Reshaping an antibody interface against IscA

The target is IscA from Thioalkalivibrio, an iron-binding protein of Fe-S cluster assembly. The site combines beta strands with the N-terminus and nearby loops that carry acidic side chains.

Target sequence, possibly one domain of the protein: MTSVSLSDAARDWLAGRSAEMTLRLSARHGCCGGQAGVPVAEPGAPRSKDGYARTQIEGIHVYVAEDMGPGPYRVGLEGFFRWRRLVVEGEMGQAQE

Starting antibody Fv: VH: EVKLVESGGGLVKPGGSLKLSCAASGFTFSDRWMSWVRQSPEKRLEWVAEVKQDGSETYYPDTVTGRFTISRDNAKNILYLEMSSLRSEDTAMYYCTRNTKGTGPRTAINYWGQGTLVTVSA VL: DILLTQSPASLSASVGETVTITCRASENIKVVLAWYQQKQGKSPQLLVYNANLFFEGVPSRFSGSGSDTQFSLKINTLQPEDFGTYYCQHYYIYPKTFGGGTKLEIK

Predicted complex (target, then binder):
Amino acid sequence: MTSVSLSDAARDWLAGRSAEMTLRLSARHGCCGGQAGVPVAEPGAPRSKDGYARTQIEGIHVYVAEDMGPGPYRVGLEGFFRWRRLVVEGEMGQAQE
Amino acid sequence: EVKLVESGGGLVKPGGSLKLSCAASGFTFSDRWMSWVRQSPEKRLEWVAEVKQDGSETYYPDTVTGRFTISRDNAKNILYLEMSSLRSEDTAMYYCTRNTKGTGPRTAINYWGQGTLVTVSA
Amino acid sequence: DILLTQSPASLSASVGETVTITCRASENIKVVLAWYQQKQGKSPQLLVYNANLFFEGVPSRFSGSGSDTQFSLKINTLQPEDFGTYYCQHYYIYPKTFGGGTKLEIK
Repeated sequence: MTSVSLSDAARDWLAGRSAEMTLRLSARHGCCGGQAGVPVAEPGAPRSKDGYARTQIEGIHVYVAEDMGPGPYRVGLEGFFRWRRLVVEGEMGQAQE
Repeated sequence: EVKLVESGGGLVKPGGSLKLSCAASGFTFSDRWMSWVRQSPEKRLEWVAEVKQDGSETYYPDTVTGRFTISRDNAKNILYLEMSSLRSEDTAMYYCTRNTKGTGPRTAINYWGQGTLVTVSA
Repeated sequence: DILLTQSPASLSASVGETVTITCRASENIKVVLAWYQQKQGKSPQLLVYNANLFFEGVPSRFSGSGSDTQFSLKINTLQPEDFGTYYCQHYYIYPKTFGGGTKLEIK
């Protein structure tokens, strides 16, 4: 099974918003001599759902990019008060520009 | 809206040839691997060809290797399947399909055309 | 080649019932399995990707599970639009192969 887990903080924070999350690969430029796909998590659904599949984790709708590996991906929450963001631990992939 | 429209099917005698076309729209064609899948009269599904985004890599099962050739024209957004040395067991509905995002075998199919019928009969 | 064996080959059920369809792989394919639904006279459509991820628009009454060699598709509270034929497909290695299908008919 594609494995994605949410920290309690991330789940609670997302539940207070749209209860949706996007998990995708982001290109890393200028690092390590190439294009690397770093897993990132963003609140909300993707702008285009094409290229994503969906699952539900503890009441959160999680959109997973089709080019993600099987995981595991662990999604947490960093920051304080108004400067919070989601963070992801998991395998890198090949990003598309 | 993703749209795949096949054409070029028809009746052909054993040993004959056909070339199928698939007009693609609603997505960036050159970003996706593309495939052909056929469905027999007995409703069995068989993957028969796929091609990399730039056309440089093609893959086939043993049942059609050497007889079928997949290709693409990224300027025109058209996928092709050239079929030769056709046999009665090649009779099927042929679907143009778009692979999920990714590379190589590790992709499934997220869009199917309506199909074009190929009948191989003496 | 990796062989996929679907069971049952056909299944009759009433609206409101819960059914489970299975797909067994002859080799370990991890989670690299999709499910497709084909309604009478239509093209197949993707339901499930990588065993448990759902394509856009698939109702929550569908659930996918399994890994390695044993996979299931469960449909809770069957609706009239769920009747048709279901196919599994692996895409772990070439050639990519499909199961033989499970025809789900109204009882």

All structures and effects on binding here are a prediction model's estimates, presumably reasonable but not measured. Binder residues are marked HC (heavy chain) or LC (light chain), and unmarked residues belong to the target. Numbering is sequential along each chain.

At the start, HC Arg32, HC Arg98 and HC Lys101 form salt bridges to the acidic patch of Asp50, Glu66 and Asp67, while LC Phe54 pairs its backbone with that of Arg54. Each mutant is built on the working design, the best so far, and its swaps are kept only where stated.

1. The swaps are HC tyrosine 111 to valine, LC tyrosine 49 to isoleucine, LC asparagine 50 to leucine and LC leucine 53 to valine. HC Tyr111 grazes Asp50, LC Tyr49 hydrogen-bonds to the Glu66 backbone, LC Asn50 brushes Thr2, and LC Leu53 rests against Thr2, Ala53, Thr55 and Val64. The mutant scores level with the working design, which stays unchanged. The pose shifts, adding contacts at Pro70 and the Thr55 backbone but breaking bonds to Asp50 and Glu66, so gains and losses may cancel.

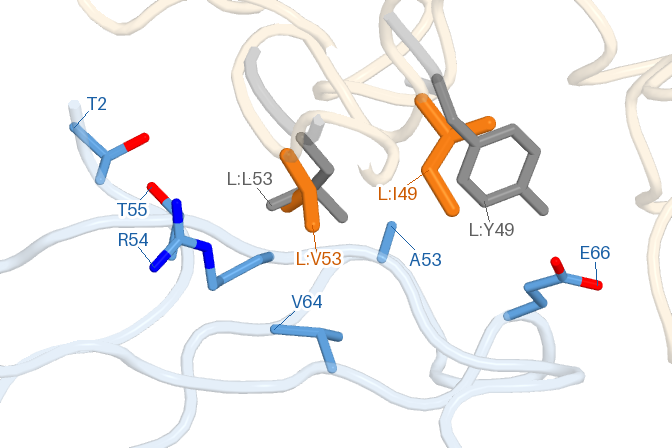
LC leucine 53 to valine and LC tyrosine 49 to isoleucine near Ala53, Val64 and Glu66, with old side chains gray, new ones orange and target residues blue. Here and below, any dashes link polar atoms that lie close in one sampled model; the text follows the consensus of the predictions, so the two can differ.

2. LC valine 31 to phenylalanine and LC leucine 53 to tyrosine alter residues lying against Met1 and the strand surface around Val64, respectively. The pair is predicted to impair binding, and no reliable pose emerges. One or both rings may be too bulky.

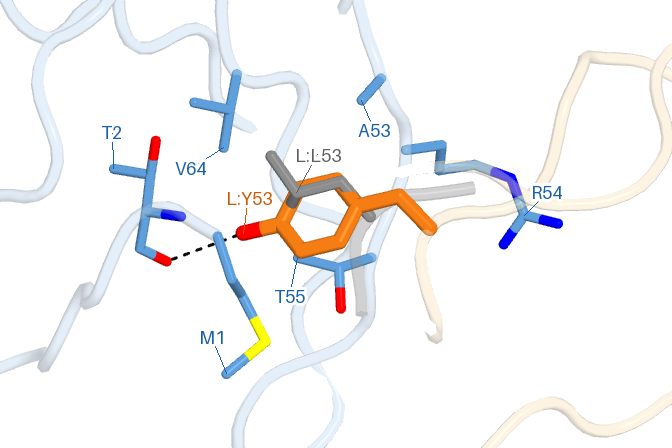
LC leucine 53 to tyrosine, beside Ala53, Thr55 and Val64.

3. This mutant combines HC glycine 102 to tyrosine, HC arginine 106 to tyrosine and LC valine 31 to isoleucine. HC Gly102 skims Asp67, HC Arg106 has no regular partner, and LC Val31 touches Met1. It comes out ahead in the prediction and becomes the working design. In a shifted pose, HC Tyr102 covers Met68, Gly69 and Met92, while HC Tyr106 meets Pro70, Gly93 and Gln94 and hydrogen-bonds to the Ala95 backbone. LC Ile31 spans the N-terminus and Pro70. Broader packing probably outweighs the lost salt bridges to Asp50, though no single swap can be credited.

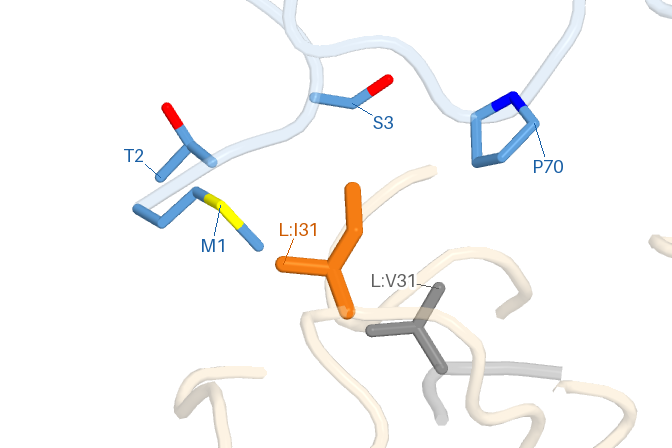
LC valine 31 to isoleucine, beside Met1, Thr2, Ser3 and Pro70.

4. The swaps are HC arginine 32 to lysine, HC tyrosine 102 to isoleucine, LC phenylalanine 54 to asparagine and LC tyrosine 92 to glutamine. In order, the old residues contact Glu66, the Met68 loop, Arg54 and Ala95. The mutant scores far below the working design and cannot be placed with confidence. Removing several aromatic rings at once plausibly costs too much packing.

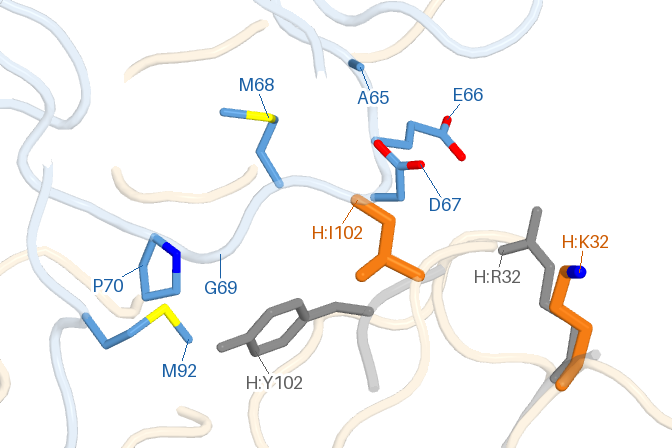
HC tyrosine 102 to isoleucine and HC arginine 32 to lysine, overlaid on the earlier pose near Glu66, Met68 and Gly69.

5. LC tyrosine 49 to leucine and LC tyrosine 92 to tryptophan replace rings that sit against Ala53 and Ala95, respectively. The result is a poorer predicted binder with an uncertain pose. Tyrosine's shape may matter at either position, but no contacts are available to confirm it.

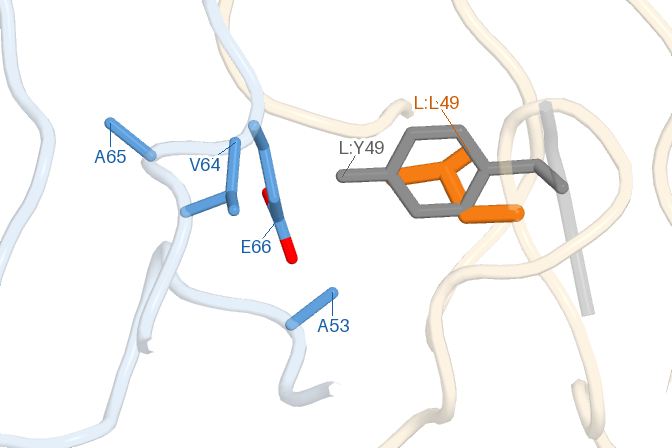
LC tyrosine 49 to leucine, near Ala53, Val64 and Glu66.

6. HC tyrosine 106 to tryptophan is paired with LC leucine 53 to serine. The tyrosine contacts Pro70 and Gly93 through Ala95, and the leucine touches Ser3, Thr55 and Val64. These swaps are predicted to destabilize the complex greatly, leaving no dependable pose. Serine probably gives up hydrophobic contact with the strands, and tryptophan may not reproduce tyrosine's fit.

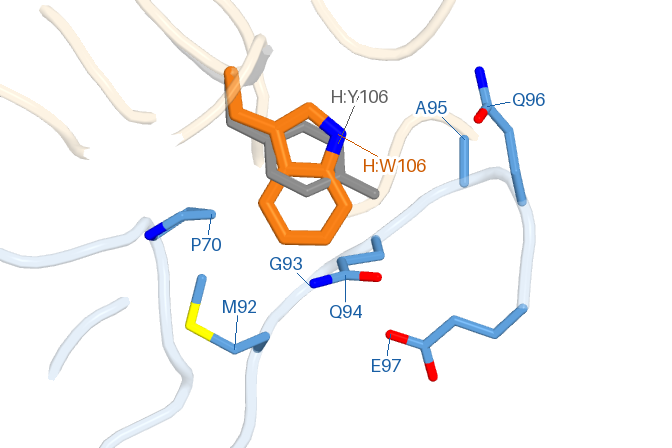
HC tyrosine 106 to tryptophan, overlaid on the earlier pose near Pro70, Gln94 and Ala95.

7. LC lysine 30 to tyrosine and LC isoleucine 93 to asparagine change a residue that grazes Met1 and another with no lasting contact. The mutant comes out behind in the prediction. Neither new side chain engages the target; LC Ile31 loses Thr2 while HC Tyr102 gains Asp67. These small changes do not explain the decline.

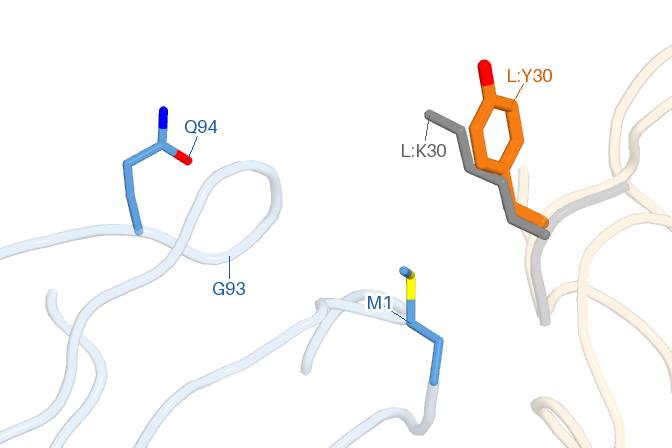
LC lysine 30 to tyrosine, with Met1, Gly93 and Gln94.

8. This mutant carries HC arginine 32 to threonine, HC asparagine 110 to glutamine, LC isoleucine 31 to threonine and LC phenylalanine 55 to asparagine. Both HC residues bond to Glu66, LC Ile31 lies between the N-terminus and Pro70, and LC Phe55 has no consistent partner. It is a much poorer predicted binder, with no settled pose. Disturbing polar bonds and nonpolar packing together may be responsible.

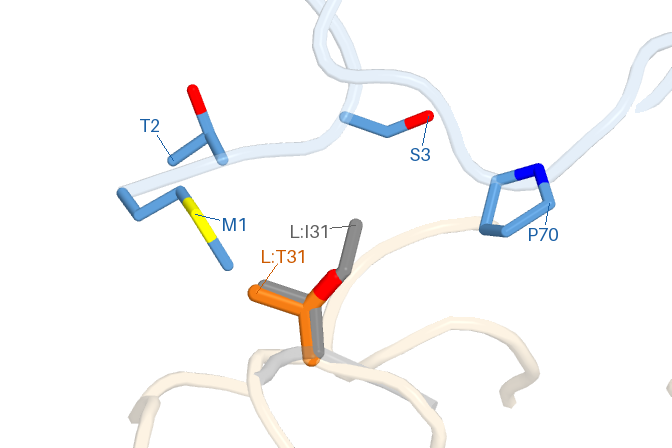
LC isoleucine 31 to threonine, overlaid on the earlier pose near Met1, Ser3 and Pro70.

9. The swaps are LC lysine 30 to tyrosine, LC isoleucine 31 to leucine and LC tyrosine 49 to arginine. The lysine brushes Met1, the isoleucine meets the N-terminus and Pro70, and the tyrosine covers Ala53. Binding is predicted to be severely impaired, and the pose is unresolved. Arginine may put charge against a nonpolar spot, and leucine's different branching may fit less well.

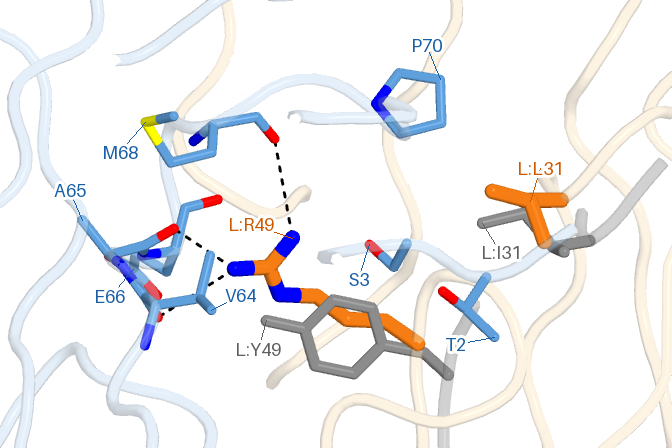
LC isoleucine 31 to leucine and LC tyrosine 49 to arginine, near Ser3, Val64, Glu66 and Pro70.

10. Here HC tyrosine 106 to leucine and LC phenylalanine 55 to tyrosine join LC isoleucine 31 to leucine and LC tyrosine 49 to arginine. HC Tyr106 and LC Ile31 share Pro70, LC Tyr49 touches Ala53, and LC Phe55 makes no regular contact. The mutant scores far below the working design, with no trustworthy pose. The swaps shared with mutant 9 are suspects, but so is removing the tyrosine that bonds to Ala95.

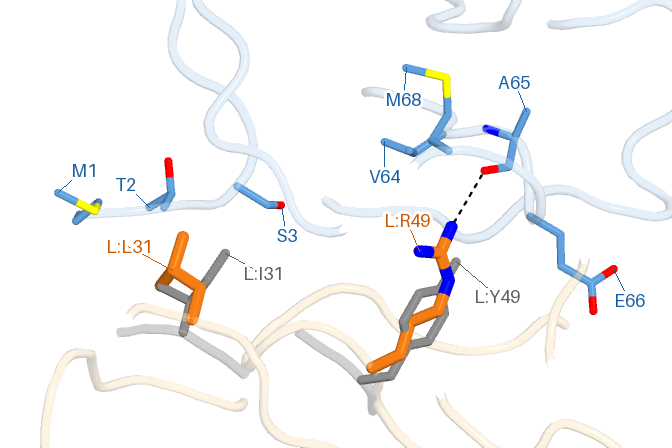
LC isoleucine 31 to leucine and LC tyrosine 49 to arginine, near Met1, Ser3, Val64 and Glu66.

11. LC lysine 30 to arginine comes with LC phenylalanine 55 to proline. The lysine only skims Met1, and the phenylalanine has no lasting target partner. The pair is predicted to stabilize the complex and is kept. LC Arg30 hydrogen-bonds to the Gly71 backbone and LC Pro55 grazes Ala53, although HC Asn110 loses its bond to Glu66. Arginine's reach may help, as may proline's stiffening of its loop.

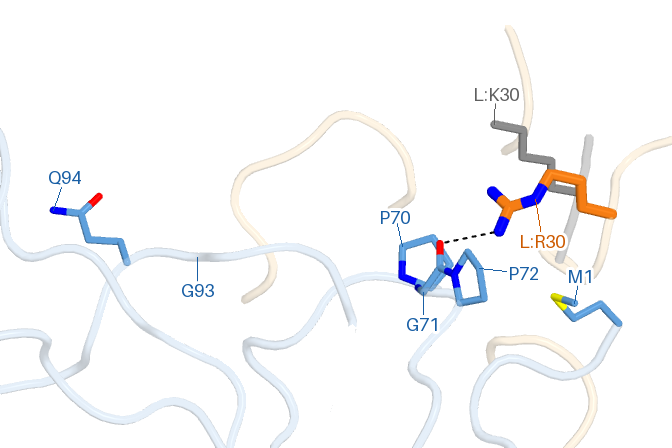
LC lysine 30 to arginine, near Met1, Pro70 and Gly71.

12. The swaps are HC arginine 32 to lysine, HC lysine 101 to histidine and LC isoleucine 31 to leucine. HC Arg32 now just brushes Glu66, HC Lys101 lies against Asp67, and LC Ile31 against Pro70. The mutant comes out far behind in the prediction and has no reliable placement. Every mutant with LC Leu31 has fared badly, suggesting that branching matters, although that swap never appears alone.

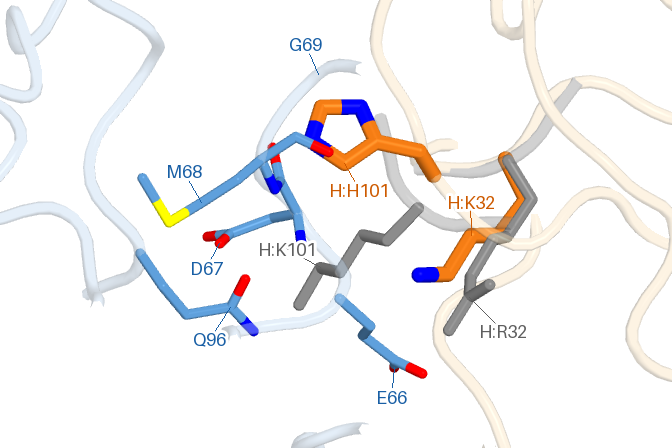
HC lysine 101 to histidine and HC arginine 32 to lysine, overlaid on the earlier pose near Glu66 and Asp67.

13. This mutant combines HC threonine 100 to lysine, HC lysine 101 to proline, HC proline 105 to arginine and LC leucine 53 to isoleucine. Of the old residues, only HC Lys101 (on Asp67) and LC Leu53 (on Thr55 and Val64) hold steady contacts. It is a better predicted binder and becomes the working design. HC Lys100 hydrogen-bonds to the Glu66 backbone, HC Pro101 rests on Glu66 and Asp67, HC Arg105 grazes Glu97, and LC Ile53 covers Ala53 and Val64. A closer fit to the acidic loop may explain the gain, even though LC Glu56 now sits near the like-charged Asp50.

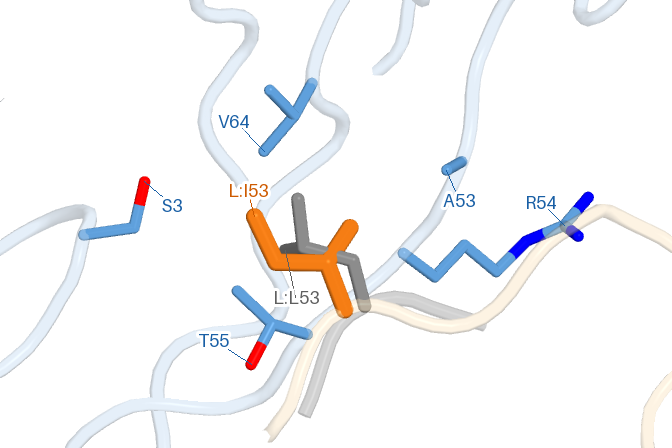
LC leucine 53 to isoleucine, beside Ala53, Thr55 and Val64.

14. The swaps are HC glutamate 57 to proline, HC lysine 100 to arginine and HC glycine 104 to tyrosine. The glutamate has no regular target contact, the lysine bonds to the Glu66 backbone, and the glycine skims Gln94. The mutant scores below the working design. Yet HC Arg100 bonds to the backbones of Glu66 and Met68, and HC Tyr104 bonds to Gln94. The contacts do not explain the result; adding proline or removing glycine might strain the binder's loops.

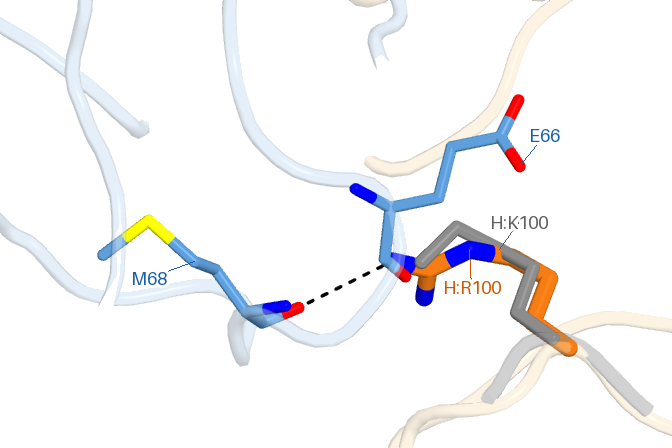
HC lysine 100 to arginine, with Glu66 and Met68.

15. HC proline 101 to asparagine and HC tyrosine 102 to valine accompany LC asparagine 52 to glutamate. The HC pair lines Glu66 through Pro70, and the LC Asn52 backbone bonds to Thr55. The swaps are predicted to destabilize the complex sharply, and no clear pose remains. Lost loop packing is a plausible cause, as is added negative charge near an acidic site.

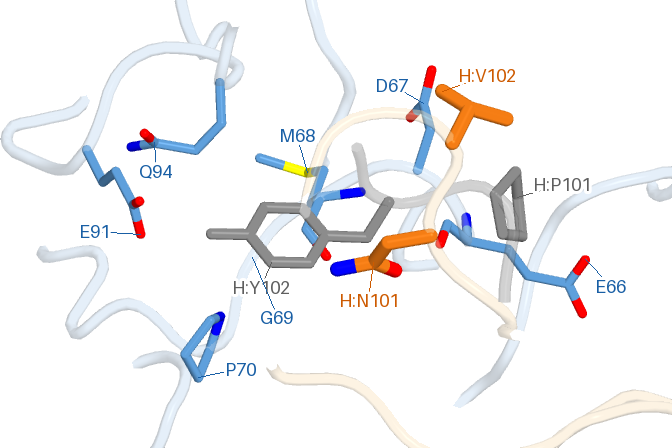
HC tyrosine 102 to valine and HC proline 101 to asparagine, overlaid on the earlier pose along Glu66 through Pro70.

16. LC arginine 30 to tryptophan and LC asparagine 50 to serine replace residues now touching Met1 and Pro70, respectively. This is a far poorer predicted binder, with its position on the target uncertain. Tryptophan may crowd the N-terminus, consistent with the mutants carrying LC Tyr30, while serine may fall short of Pro70.

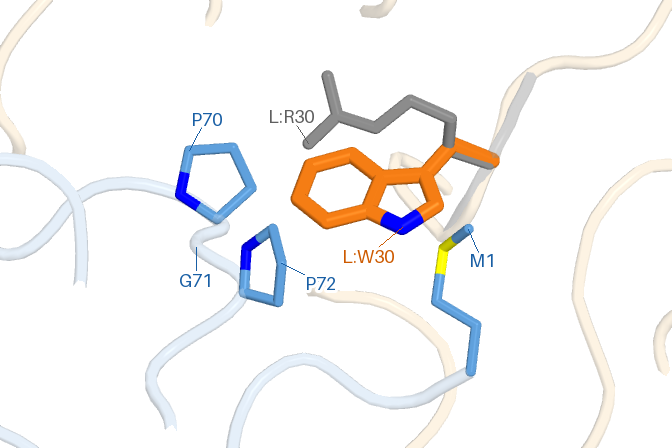
LC arginine 30 to tryptophan, overlaid on the earlier pose near Met1, Pro70 and Gly71.

17. The swaps are HC threonine 103 to arginine, LC alanine 51 to valine and LC glutamate 56 to glutamine. The threonine brushes Gln94 and Ala95, the alanine has no steady partner, and the glutamate lies near Asp50. They are predicted to improve binding and are carried forward. HC Arg103 lies against Gln35 and hydrogen-bonds to it, LC Gln56 bonds to the Lys49 backbone, and LC Val51 stays unengaged. The new bonds and relief of charge repulsion may both contribute.

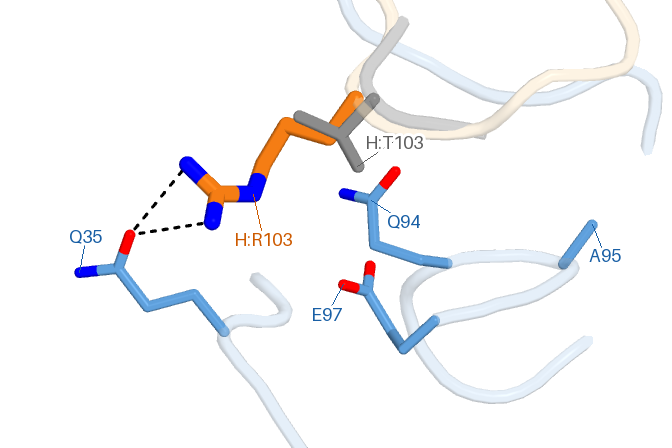
HC threonine 103 to arginine, near Gln35, Gln94 and Ala95.

18. HC tyrosine 102 to glycine is paired with LC isoleucine 31 to asparagine. The tyrosine covers Asp67 through Pro70 and Gln94, and the isoleucine touches Met1, Ser3 and Pro70. The mutant comes out behind in the prediction. HC Gly102 merely grazes Asp67, while LC Asn31 hydrogen-bonds to Ser3 and the Pro70 backbone. The new polar bonds apparently cannot repay the lost packing.

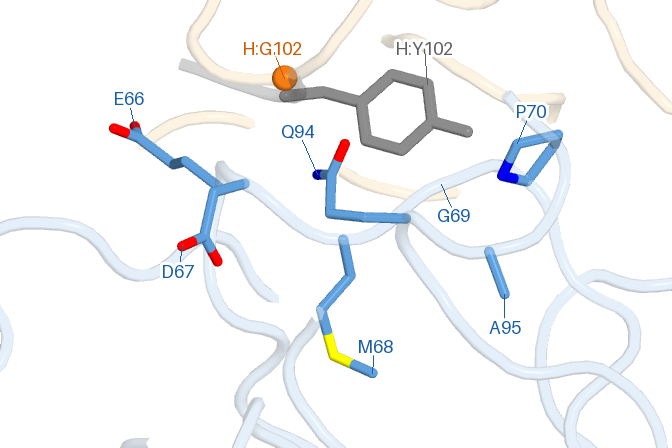
HC tyrosine 102 to glycine, near Asp67, Met68, Pro70 and Gln94.

The best design overall is mutant 17, which accumulates the swaps of mutants 3, 11, 13 and 17. It is a far better predicted binder than the starting antibody, and its interface is modelled with confidence.

Final sequence: VH: EVKLVESGGGLVKPGGSLKLSCAASGFTFSDRWMSWVRQSPEKRLEWVAEVKQDGSETYYPDTVTGRFTISRDNAKNILYLEMSSLRSEDTAMYYCTRNKPYRGRYTAINYWGQGTLVTVSA VL: DILLTQSPASLSASVGETVTITCRASENIRIVLAWYQQKQGKSPQLLVYNVNIFPQGVPSRFSGSGSDTQFSLKINTLQPEDFGTYYCQHYYIYPKTFGGGTKLEIK

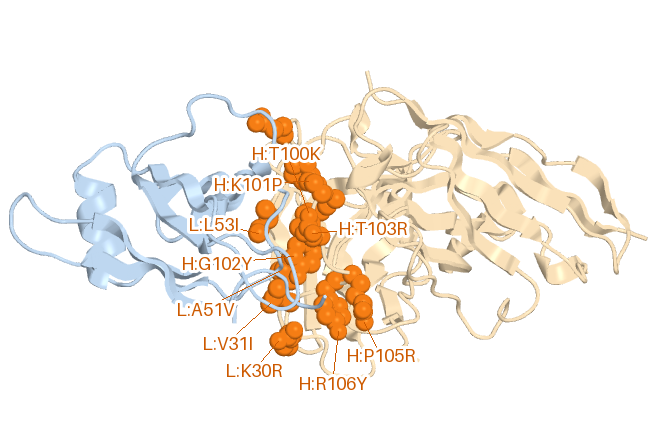
The whole final complex, with the target pale blue, the binder pale orange and side chains that differ from the start as orange spheres.

The predictions favor a binder that covers the loop from Glu66 to Pro70 closely. HC Lys100 bonds to its backbone, HC Pro101 and the aromatic HC Tyr102 lie along it, and LC Ile31, LC Val32 and LC Asn50 gather around Pro70. On the strands, they favor LC Tyr49 and a medium aliphatic side chain at LC position 53 over the Ala53 and Val64 patch, with backbone bonds from LC Asn52 to Thr55 and LC Phe54 to Arg54. At the rim, they favor HC Tyr106 against the C-terminal tail and long polar side chains: HC Arg103 at Gln35, LC Arg30 at Met1 and neutral LC Gln56 at Lys49.

Because the swaps come in groups, each individual preference is an inference. With that limit, the predictions argue against large rings at LC position 30, replacing LC Ile31 with leucine or a polar residue, shrinking HC Tyr102, replacing HC Tyr106, arginine at LC position 49 and negative charge beside Asp50. Added hydrogen bonds are not expected to be enough where they cost close packing.